The target was a LuxR family transcriptional regulator from Burkholderia.

Target sequence: MQREGRERLPVLVVDGHPIVADAIGGVLVDLDSRLDVTVCHSAVGAIDAFRRVPTWFRILVDLEMPRGGLALARQFHASGIADRCAIVTAGARPSWIAEAKRLGMIAYVVKDAPLGVFSGALQSILDGRPAFPEIVAGMRLTARQQDVLQLLCAGYSTKEIAAMLSLAIGTVDNHIASAMRILGVRNRTHAITRALALGMIDACEGEGWESGSGEPVARKRGAMSA

Starting minibinder sequence: SSEKEKAFVSILKKVFRAFMKEVLKEAGLPLTAENVKKAKPTDEQYEALKKEMIKKAKEKGLEKEVTDLLNGNMGFIVLYLYLDLRRRLRQ

Backbone model:
Amino acid sequence: MQREGRERLPVLVVDGHPIVADAIGGVLVDLDSRLDVTVCHSAVGAIDAFRRVPTWFRILVDLEMPRGGLALARQFHASGIADRCAIVTAGARPSWIAEAKRLGMIAYVVKDAPLGVFSGALQSILDGRPAFPEIVAGMRLTARQQDVLQLLCAGYSTKEIAAMLSLAIGTVDNHIASAMRILGVRNRTHAITRALALGMIDACEGEGWESGSGEPVARKRGAMSA
Amino acid sequence: SSEKEKAFVSILKKVFRAFMKEVLKEAGLPLTAENVKKAKPTDEQYEALKKEMIKKAKEKGLEKEVTDLLNGNMGFIVLYLYLDLRRRLRQ
């Protein structure tokens, strides 16, 4: 009998791409052979796995799943296990990094970081040490610029955006132009695409749009309904 | 599907092995687990790898699947392939 033998450490990896989940699992086992990695490919599967075996040593969650990562991260926070959880996703989005910190998660790891940075971040997660990227200050949109790009992504016209945000149409145009200069793009479609790729705005998921300030965009326009 | 995933993973493994053999050959090194571990391909070499992976995937009707996977996940895919290749070379 081995009461003093090494115990297996259950780790859950949630990523919609099976080969990516396997890659993360391989790195984890290479870092610590005690890890027993289980993969899930959906938020629903992750919730089911958590409810079935709520004693996970670590949970690593991708945000780019359908109906996804924010809701799942908030579920883990509500369940009291956020301090065993980390975000592993493509792109460093400042509002998501801040939210992960607020929820008490261990880390926010960018998948396309250099290998040494990525492996070091995974080791920090296993050790229970915080690992969050530094936000590049020179490539940041203002909260209002983010709000405008988010609504453009949702398909609203500049006239509609102006009404929703209680701004003049010219002011909305100026926010778009300024965002385009910061992103280094020459058209609005490219601005949306670049901002999505850099994690500055979300693909249009569900209610309660997040602004760069963390406030829902629609609710900042209380005059529209109140 | 699971079957499409197995197919494009096989493509990626074959392409990566040939890529790494060429990278090491340019450095005058044989294809061994130790040399793969130390290899540091250039950004240009990684872009060529990505293009070759997509090209080979296109030949098998899997271009969209592989392109979608590689966008935003290239670093993880390369890491997976490094680990797989190193493991196979140590056998």

All structures and outcomes described here were predicted by computation, and none was measured in the lab.

## Variant 1: N73W

With N73W engineered into a binder loop, the target was predicted to find it a looser partner than the starting design. Neither binder could be placed reliably on the target, so there were no contacts to explain why the bulky tryptophan did worse. The starting design remained the baseline.

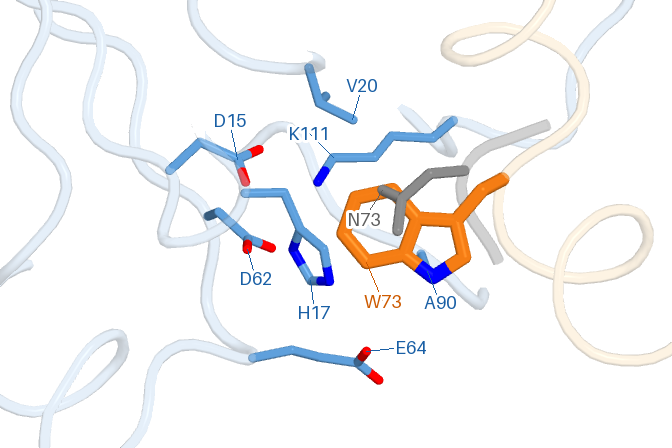
N73W, with the old side chain in gray, the new one in orange and target residues including His17, Val20 and Lys111 in blue. These views use one predicted model apiece and draw its polar contacts as dashes; the text counts only contacts that most of the models share.

## Variant 2: E5D

Following E5D in binder helix 1, the complex was predicted to be about equally stable. Aspartate kept the negative charge on a shorter side chain, and the binding mode stayed uncertain. The baseline did not change.

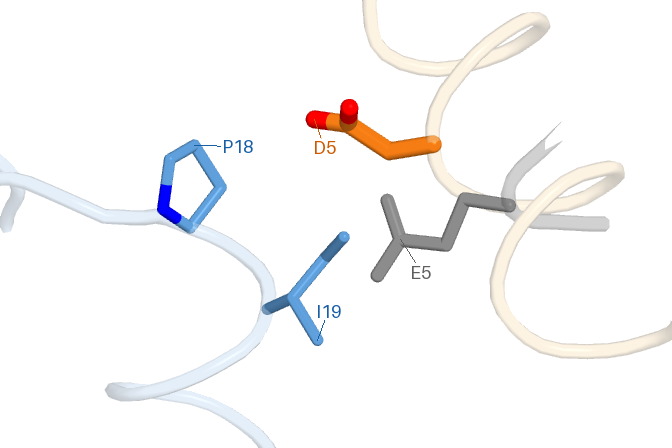
E5D with target residues Pro18 and Ile19.

## Variant 3: L79A

L79A, in binder helix 5, had essentially no predicted effect on binding. Trimming leucine to a methyl side chain still left the binder without a well-defined position, and Leu79 stayed.

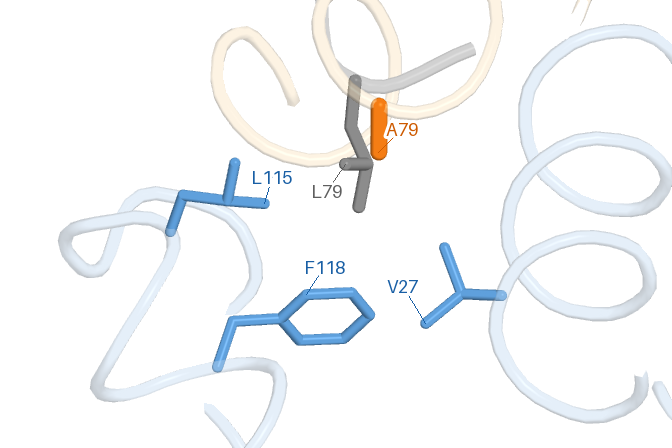
L79A with target residues Val27, Leu115 and Phe118.

## Variant 4: E5Q

The E5Q variant was expected to bind about as well as the baseline. Removing this helix 1 charge while keeping the side chain's length did not settle the binder on the target, so the mutation was dropped.

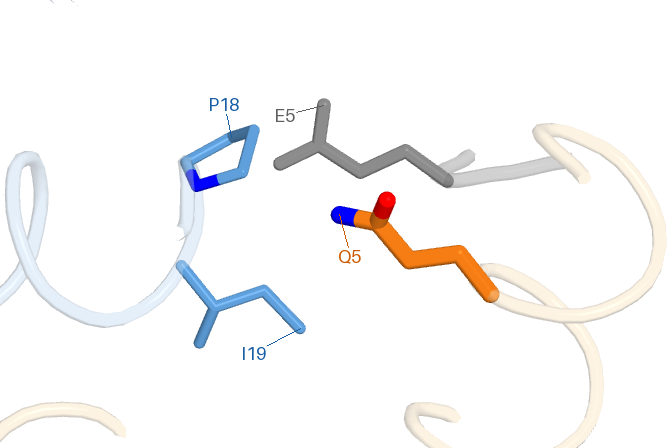
E5Q with target residues Pro18 and Ile19.

## Variant 5: L79I

The L79I variant's predicted engagement with the target remained steady. Isoleucine moved the side chain's branch closer to the helix 5 backbone, but no dependable interface emerged. The starting design was still the baseline.

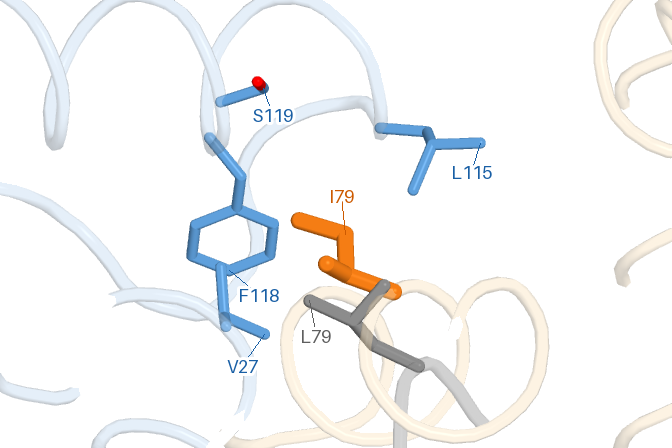
L79I with target residues Val27, Leu115, Phe118 and Ser119.

## Variant 6: F76L

Once F76L was built into helix 5, the binder became a tighter predicted partner. It now had a defined binding mode, with Leu76 resting against target Ala23, Ile24, Lys111 and Phe118. This largely nonpolar patch probably accommodated a branched aliphatic side chain more easily than a rigid aromatic ring. F76L was carried forward.

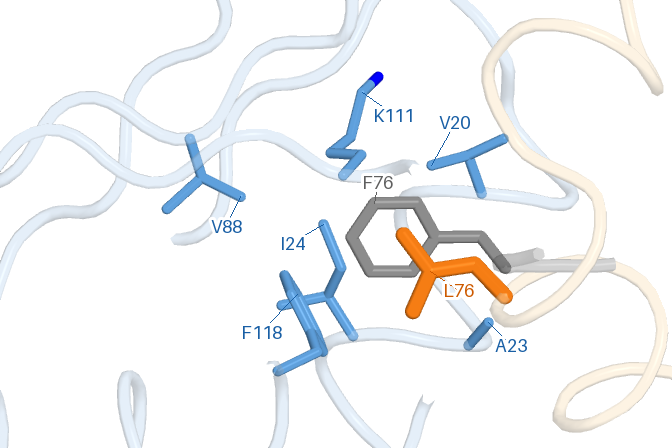
F76L with target residues including Ala23, Ile24, Lys111 and Phe118.

## Variant 7: L12M and Y80I

Following L12M in helix 1 and Y80I in helix 5, the modelled complex was far less stable. Binder Tyr80 had lain against target Ile19, Asp22 and Ala23, while binder Leu12 had only grazed Ile19. The variant could no longer be positioned with confidence. Losing the tyrosine's broad surface was a plausible cause, but the mutations were not tested separately. Both were dropped.

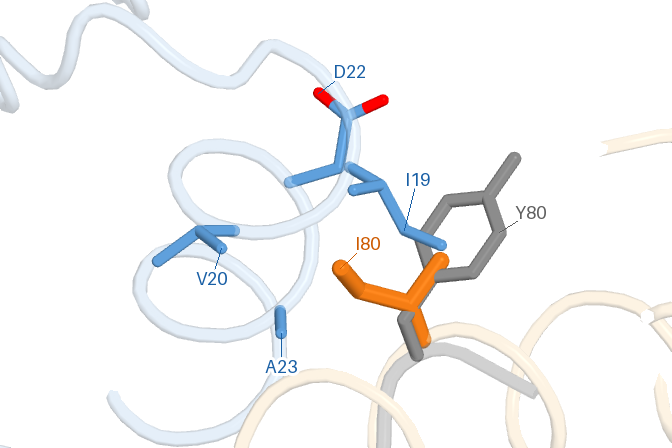
Y80I, overlaid on the baseline pose, with target residues Ile19, Val20, Asp22 and Ala23.

## Variant 8: L83V

L83V, in helix 5, was strongly favorable for predicted binding. Binder Leu83 had only brushed target Asp30, whereas Val83 sat against both Val27 and Asp30. Binder Val78 also gained contact with target Leu115, and binder Leu79 with target Phe118 and Ser119. In exchange, binder Asn73 and Ile77 lost their packing against target Val20 and Ile19, respectively.

Changes this widespread suggested that the shorter side chain let helix 5 settle differently on the target. L83V joined the baseline.

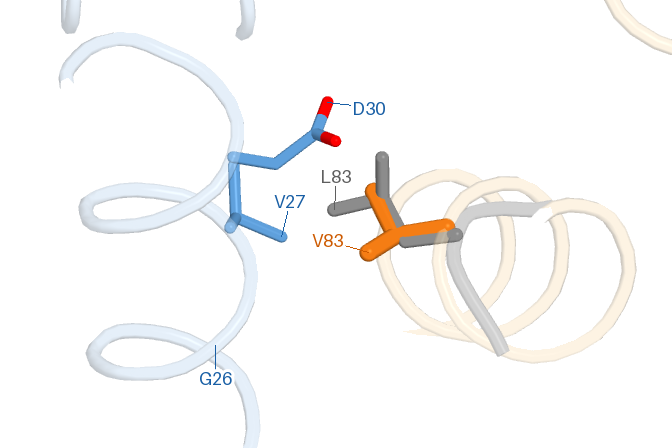
L83V, with the previous binder overlaid on the new pose, beside target residues Gly26, Val27 and Asp30.

## Variant 9: E5A, L76E, V78F and V83S

The variant combining E5A in helix 1 with L76E, V78F and V83S in helix 5 was expected to bind far less avidly than the baseline. All four original residues had touched the target: Glu5 at Ile19, Leu76 at the patch around Ile24, Val78 at Leu115, and Val83 at Val27 and Asp30. Leu76 had also formed a backbone hydrogen bond with target Lys111.

No reliable binding mode remained. Putting a charged glutamate on a nonpolar patch was a likely liability, although the other mutations could have contributed. None was kept.

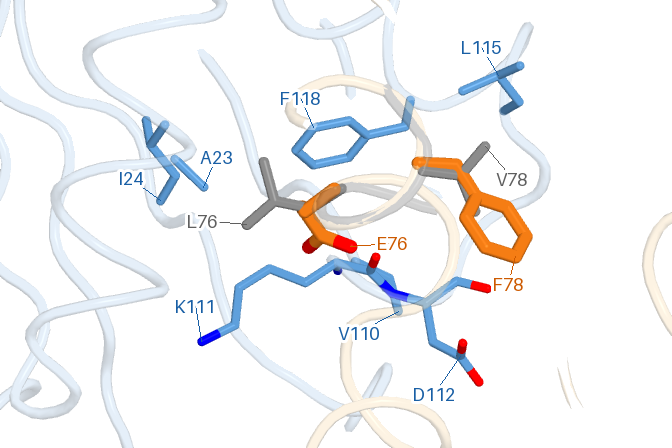
L76E and V78F, overlaid on the baseline pose, with target residues including Ile24, Lys111, Leu115 and Phe118.

## Variant 10: L76V and L79A

With L76V and L79A in helix 5, predicted engagement intensified greatly. Binder Val76 kept leucine's contacts with target Ala23, Ile24, Lys111 and Phe118, including the backbone hydrogen bond. Binder Leu79 had pressed against target Val27, Leu115, Phe118 and Ser119, while Ala79 only skimmed Val27, Phe118 and Ser119. Nearby, binder Asn73 regained target Val20, and binder Gly75 formed its own backbone hydrogen bond with Lys111.

Less bulk may have let the start of the helix approach more closely. Neither mutation could take sole credit, since L79A had been tested alone only in the starting design, where it was neutral. Both were carried forward.

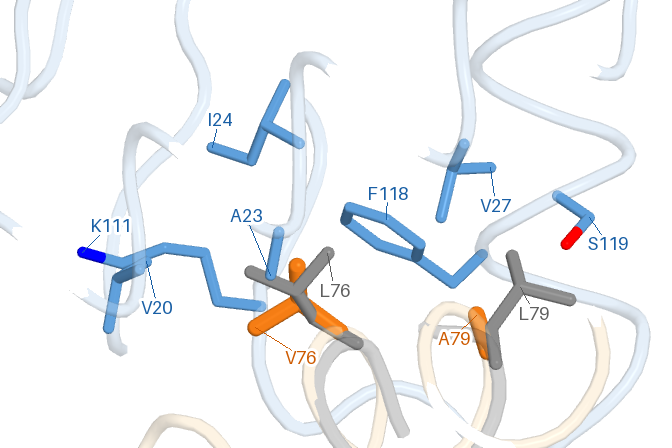
L76V and L79A with target residues including Ala23, Ile24, Val27, Lys111 and Phe118.

## Variant 11: V83K

Engineering V83K into helix 5 made the binder a much looser predicted partner. Lys83 formed a salt bridge with target Asp30 but gave up valine's contact with target Val27. Binder Arg86 lost its own salt bridge to Asp30, and binder Glu5 lost its packing against target Ile19. The lysine apparently just replaced an existing charge pair while sacrificing nonpolar contact, and Val83 stayed.

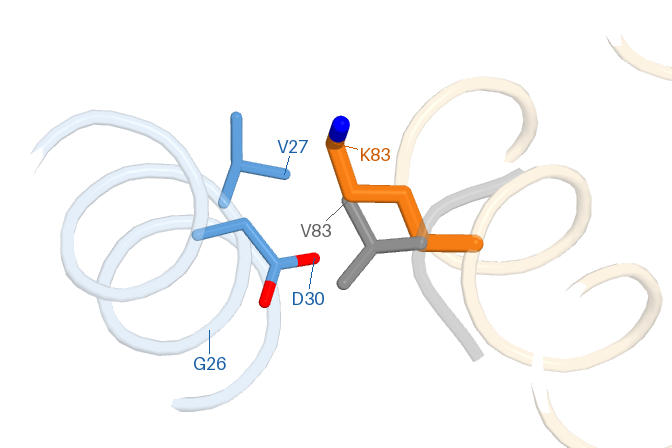
V83K with target residues Gly26, Val27 and Asp30.

## Variant 12: V76M

Following V76M in helix 5, the complex was predicted to be far less stable. Met76 kept all of valine's partners and also reached target Val20, while binder Asn73 lost its contact there. That swap alone hardly explained so large a drop, though a long, flexible side chain may have fitted this site poorly. The baseline kept Val76.

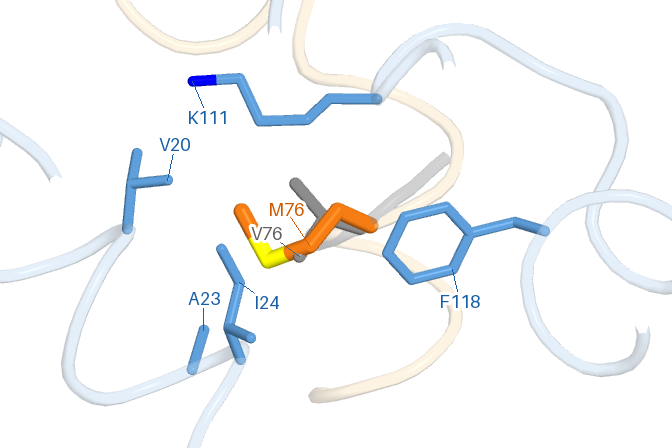
V76M with target residues Val20, Ala23, Ile24, Lys111 and Phe118.

## Variant 13: Y82F

Y82F, in helix 5, had no appreciable effect on computed binding. Either ring lay against target Leu115, which suggested that the tyrosine's hydroxyl contributed little. Tyr82 was retained.

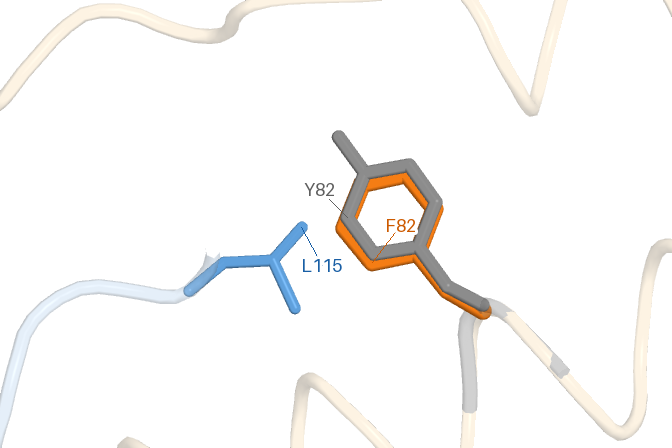
Y82F with target residue Leu115.

## Variant 14: E5D, F8I, V78L and Y80M

The variant carrying E5D and F8I in helix 1 plus V78L and Y80M in helix 5 was predicted to bind more avidly than the baseline. Each position kept its partner: binder Asp5 and Ile8 met target Ile19, binder Leu78 lightly touched target Leu115, and binder Met80 lay against target Ala23.

The contact gained was at unchanged binder Ala79, which now sat firmly against target Val27. A subtle repacking may have helped, but it could not be assigned to any one mutation. All four entered the baseline.

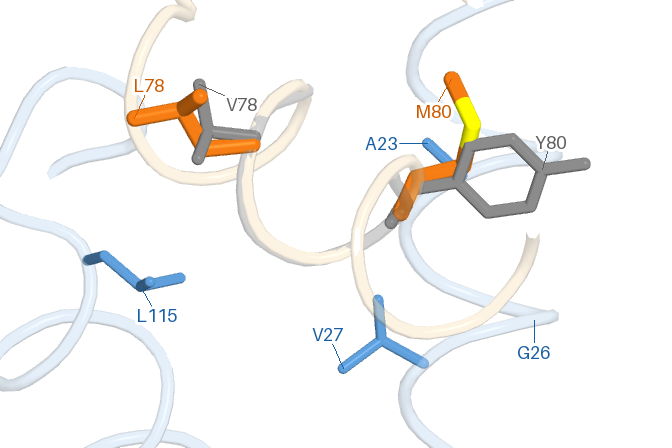
Y80M and V78L with target residues Ala23, Gly26, Val27 and Leu115.

## Variant 15: M74Y and I77Y

With M74Y and I77Y early in helix 5, predicted engagement faded sharply. Binder Tyr74, like methionine, made only glancing contact with target Lys111 and Asp112. Binder Ile77 had just reached target Ile19, whereas Tyr77 leaned on both Ile19 and Val20. Meanwhile, binder Ile8 and Val9 lost their packing against Ile19.

Tyr77 may have displaced helix 1 from that residue, although a cost from Tyr74 could not be excluded. Both mutations were dropped.

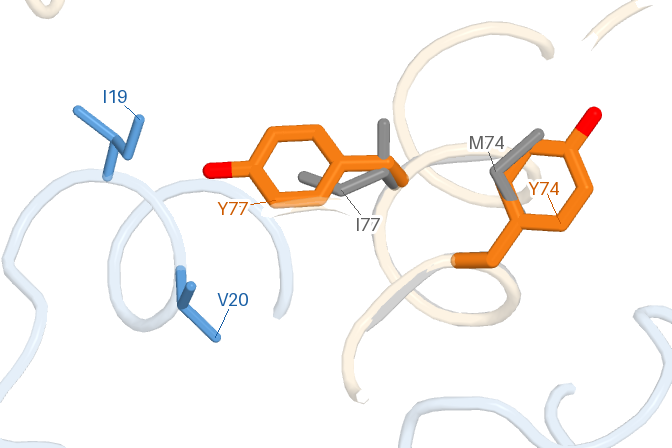
I77Y and M74Y with target residues Ile19 and Val20.

## Variant 16: G72K, V76L, Y82F and R86K

With G72K in helix 4 and V76L, Y82F and R86K in helix 5, the target was predicted to find the binder an essentially unchanged partner. Binder Gly72 had only grazed target Ala90, Lys111 and Asp112. Lys72 rested against Ala90, formed a salt bridge with target Glu64 and made a backbone hydrogen bond with Asp112.

Binder Leu76 added packing against target Val20 and Lys111, and binder Phe82 stayed on target Leu115. Binder Asn73 and Leu78 also gained packing, against Lys111 and Leu115 respectively. However, binder Lys86 lost arginine's salt bridge with target Asp30. Gains and losses may have cancelled, and the baseline was kept.

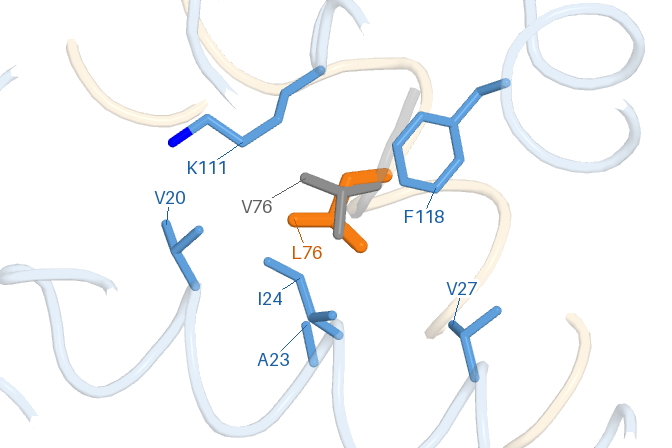
V76L, with the previous binder overlaid on the new pose, beside target residues including Val20, Ile24, Lys111 and Phe118.

## The best design and what the predictions favored

Variant 14 ranked best overall, with far better predicted binding than the start and a confidently modelled interface. Relative to the start, it carried E5D, F8I, F76V, V78L, L79A, Y80M and L83V.

Final sequence: SSEKDKAIVSILKKVFRAFMKEVLKEAGLPLTAENVKKAKPTDEQYEALKKEMIKKAKEKGLEKEVTDLLNGNMGVILAMLYVDLRRRLRQ

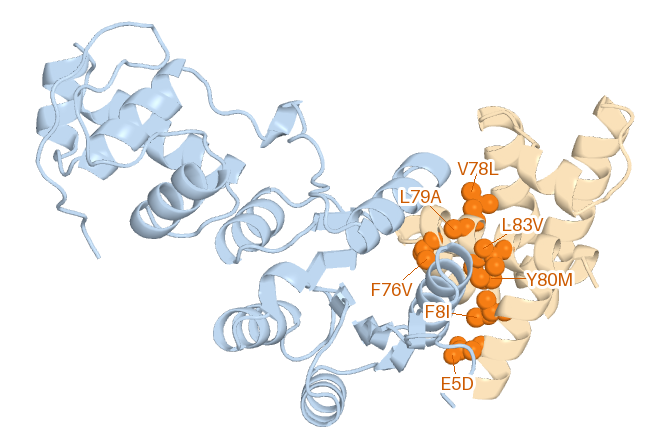
The final complex, with the target in pale blue, the binder in pale orange and side chains that differ from the start as orange spheres.

The predictions favored compact nonpolar side chains along binder helix 5. Val76 sat on target Ala23, Ile24 and Phe118, Ala79 on target Val27 and Phe118, and Val83 on target Val27 and Asp30. Leucine also appeared workable at position 76. At the start of that helix, binder Asn73 and the backbones of Gly75 and Val76 hydrogen-bonded to target Lys111, with Asn73 also touching target Val20.

Around this core, the favored design placed Met80 on target Ala23 and an aromatic ring at position 82 on target Leu115, where tyrosine and phenylalanine served about equally. Binder Arg86 supplied a positive charge for target Asp30, while binder Asp5, Ile8, Val9 and Leu69 gathered around target Ile19.

The predictions disfavored phenylalanine or methionine at binder position 76, leucine or lysine at 83 and, in the starting design, tryptophan at 73. Glutamate at 76, tyrosine at 77 and isoleucine at 80 were suspect too, but appeared only alongside other mutations. Extra contacts did not reliably improve predicted binding, especially when a larger side chain gained them at a neighbor's expense.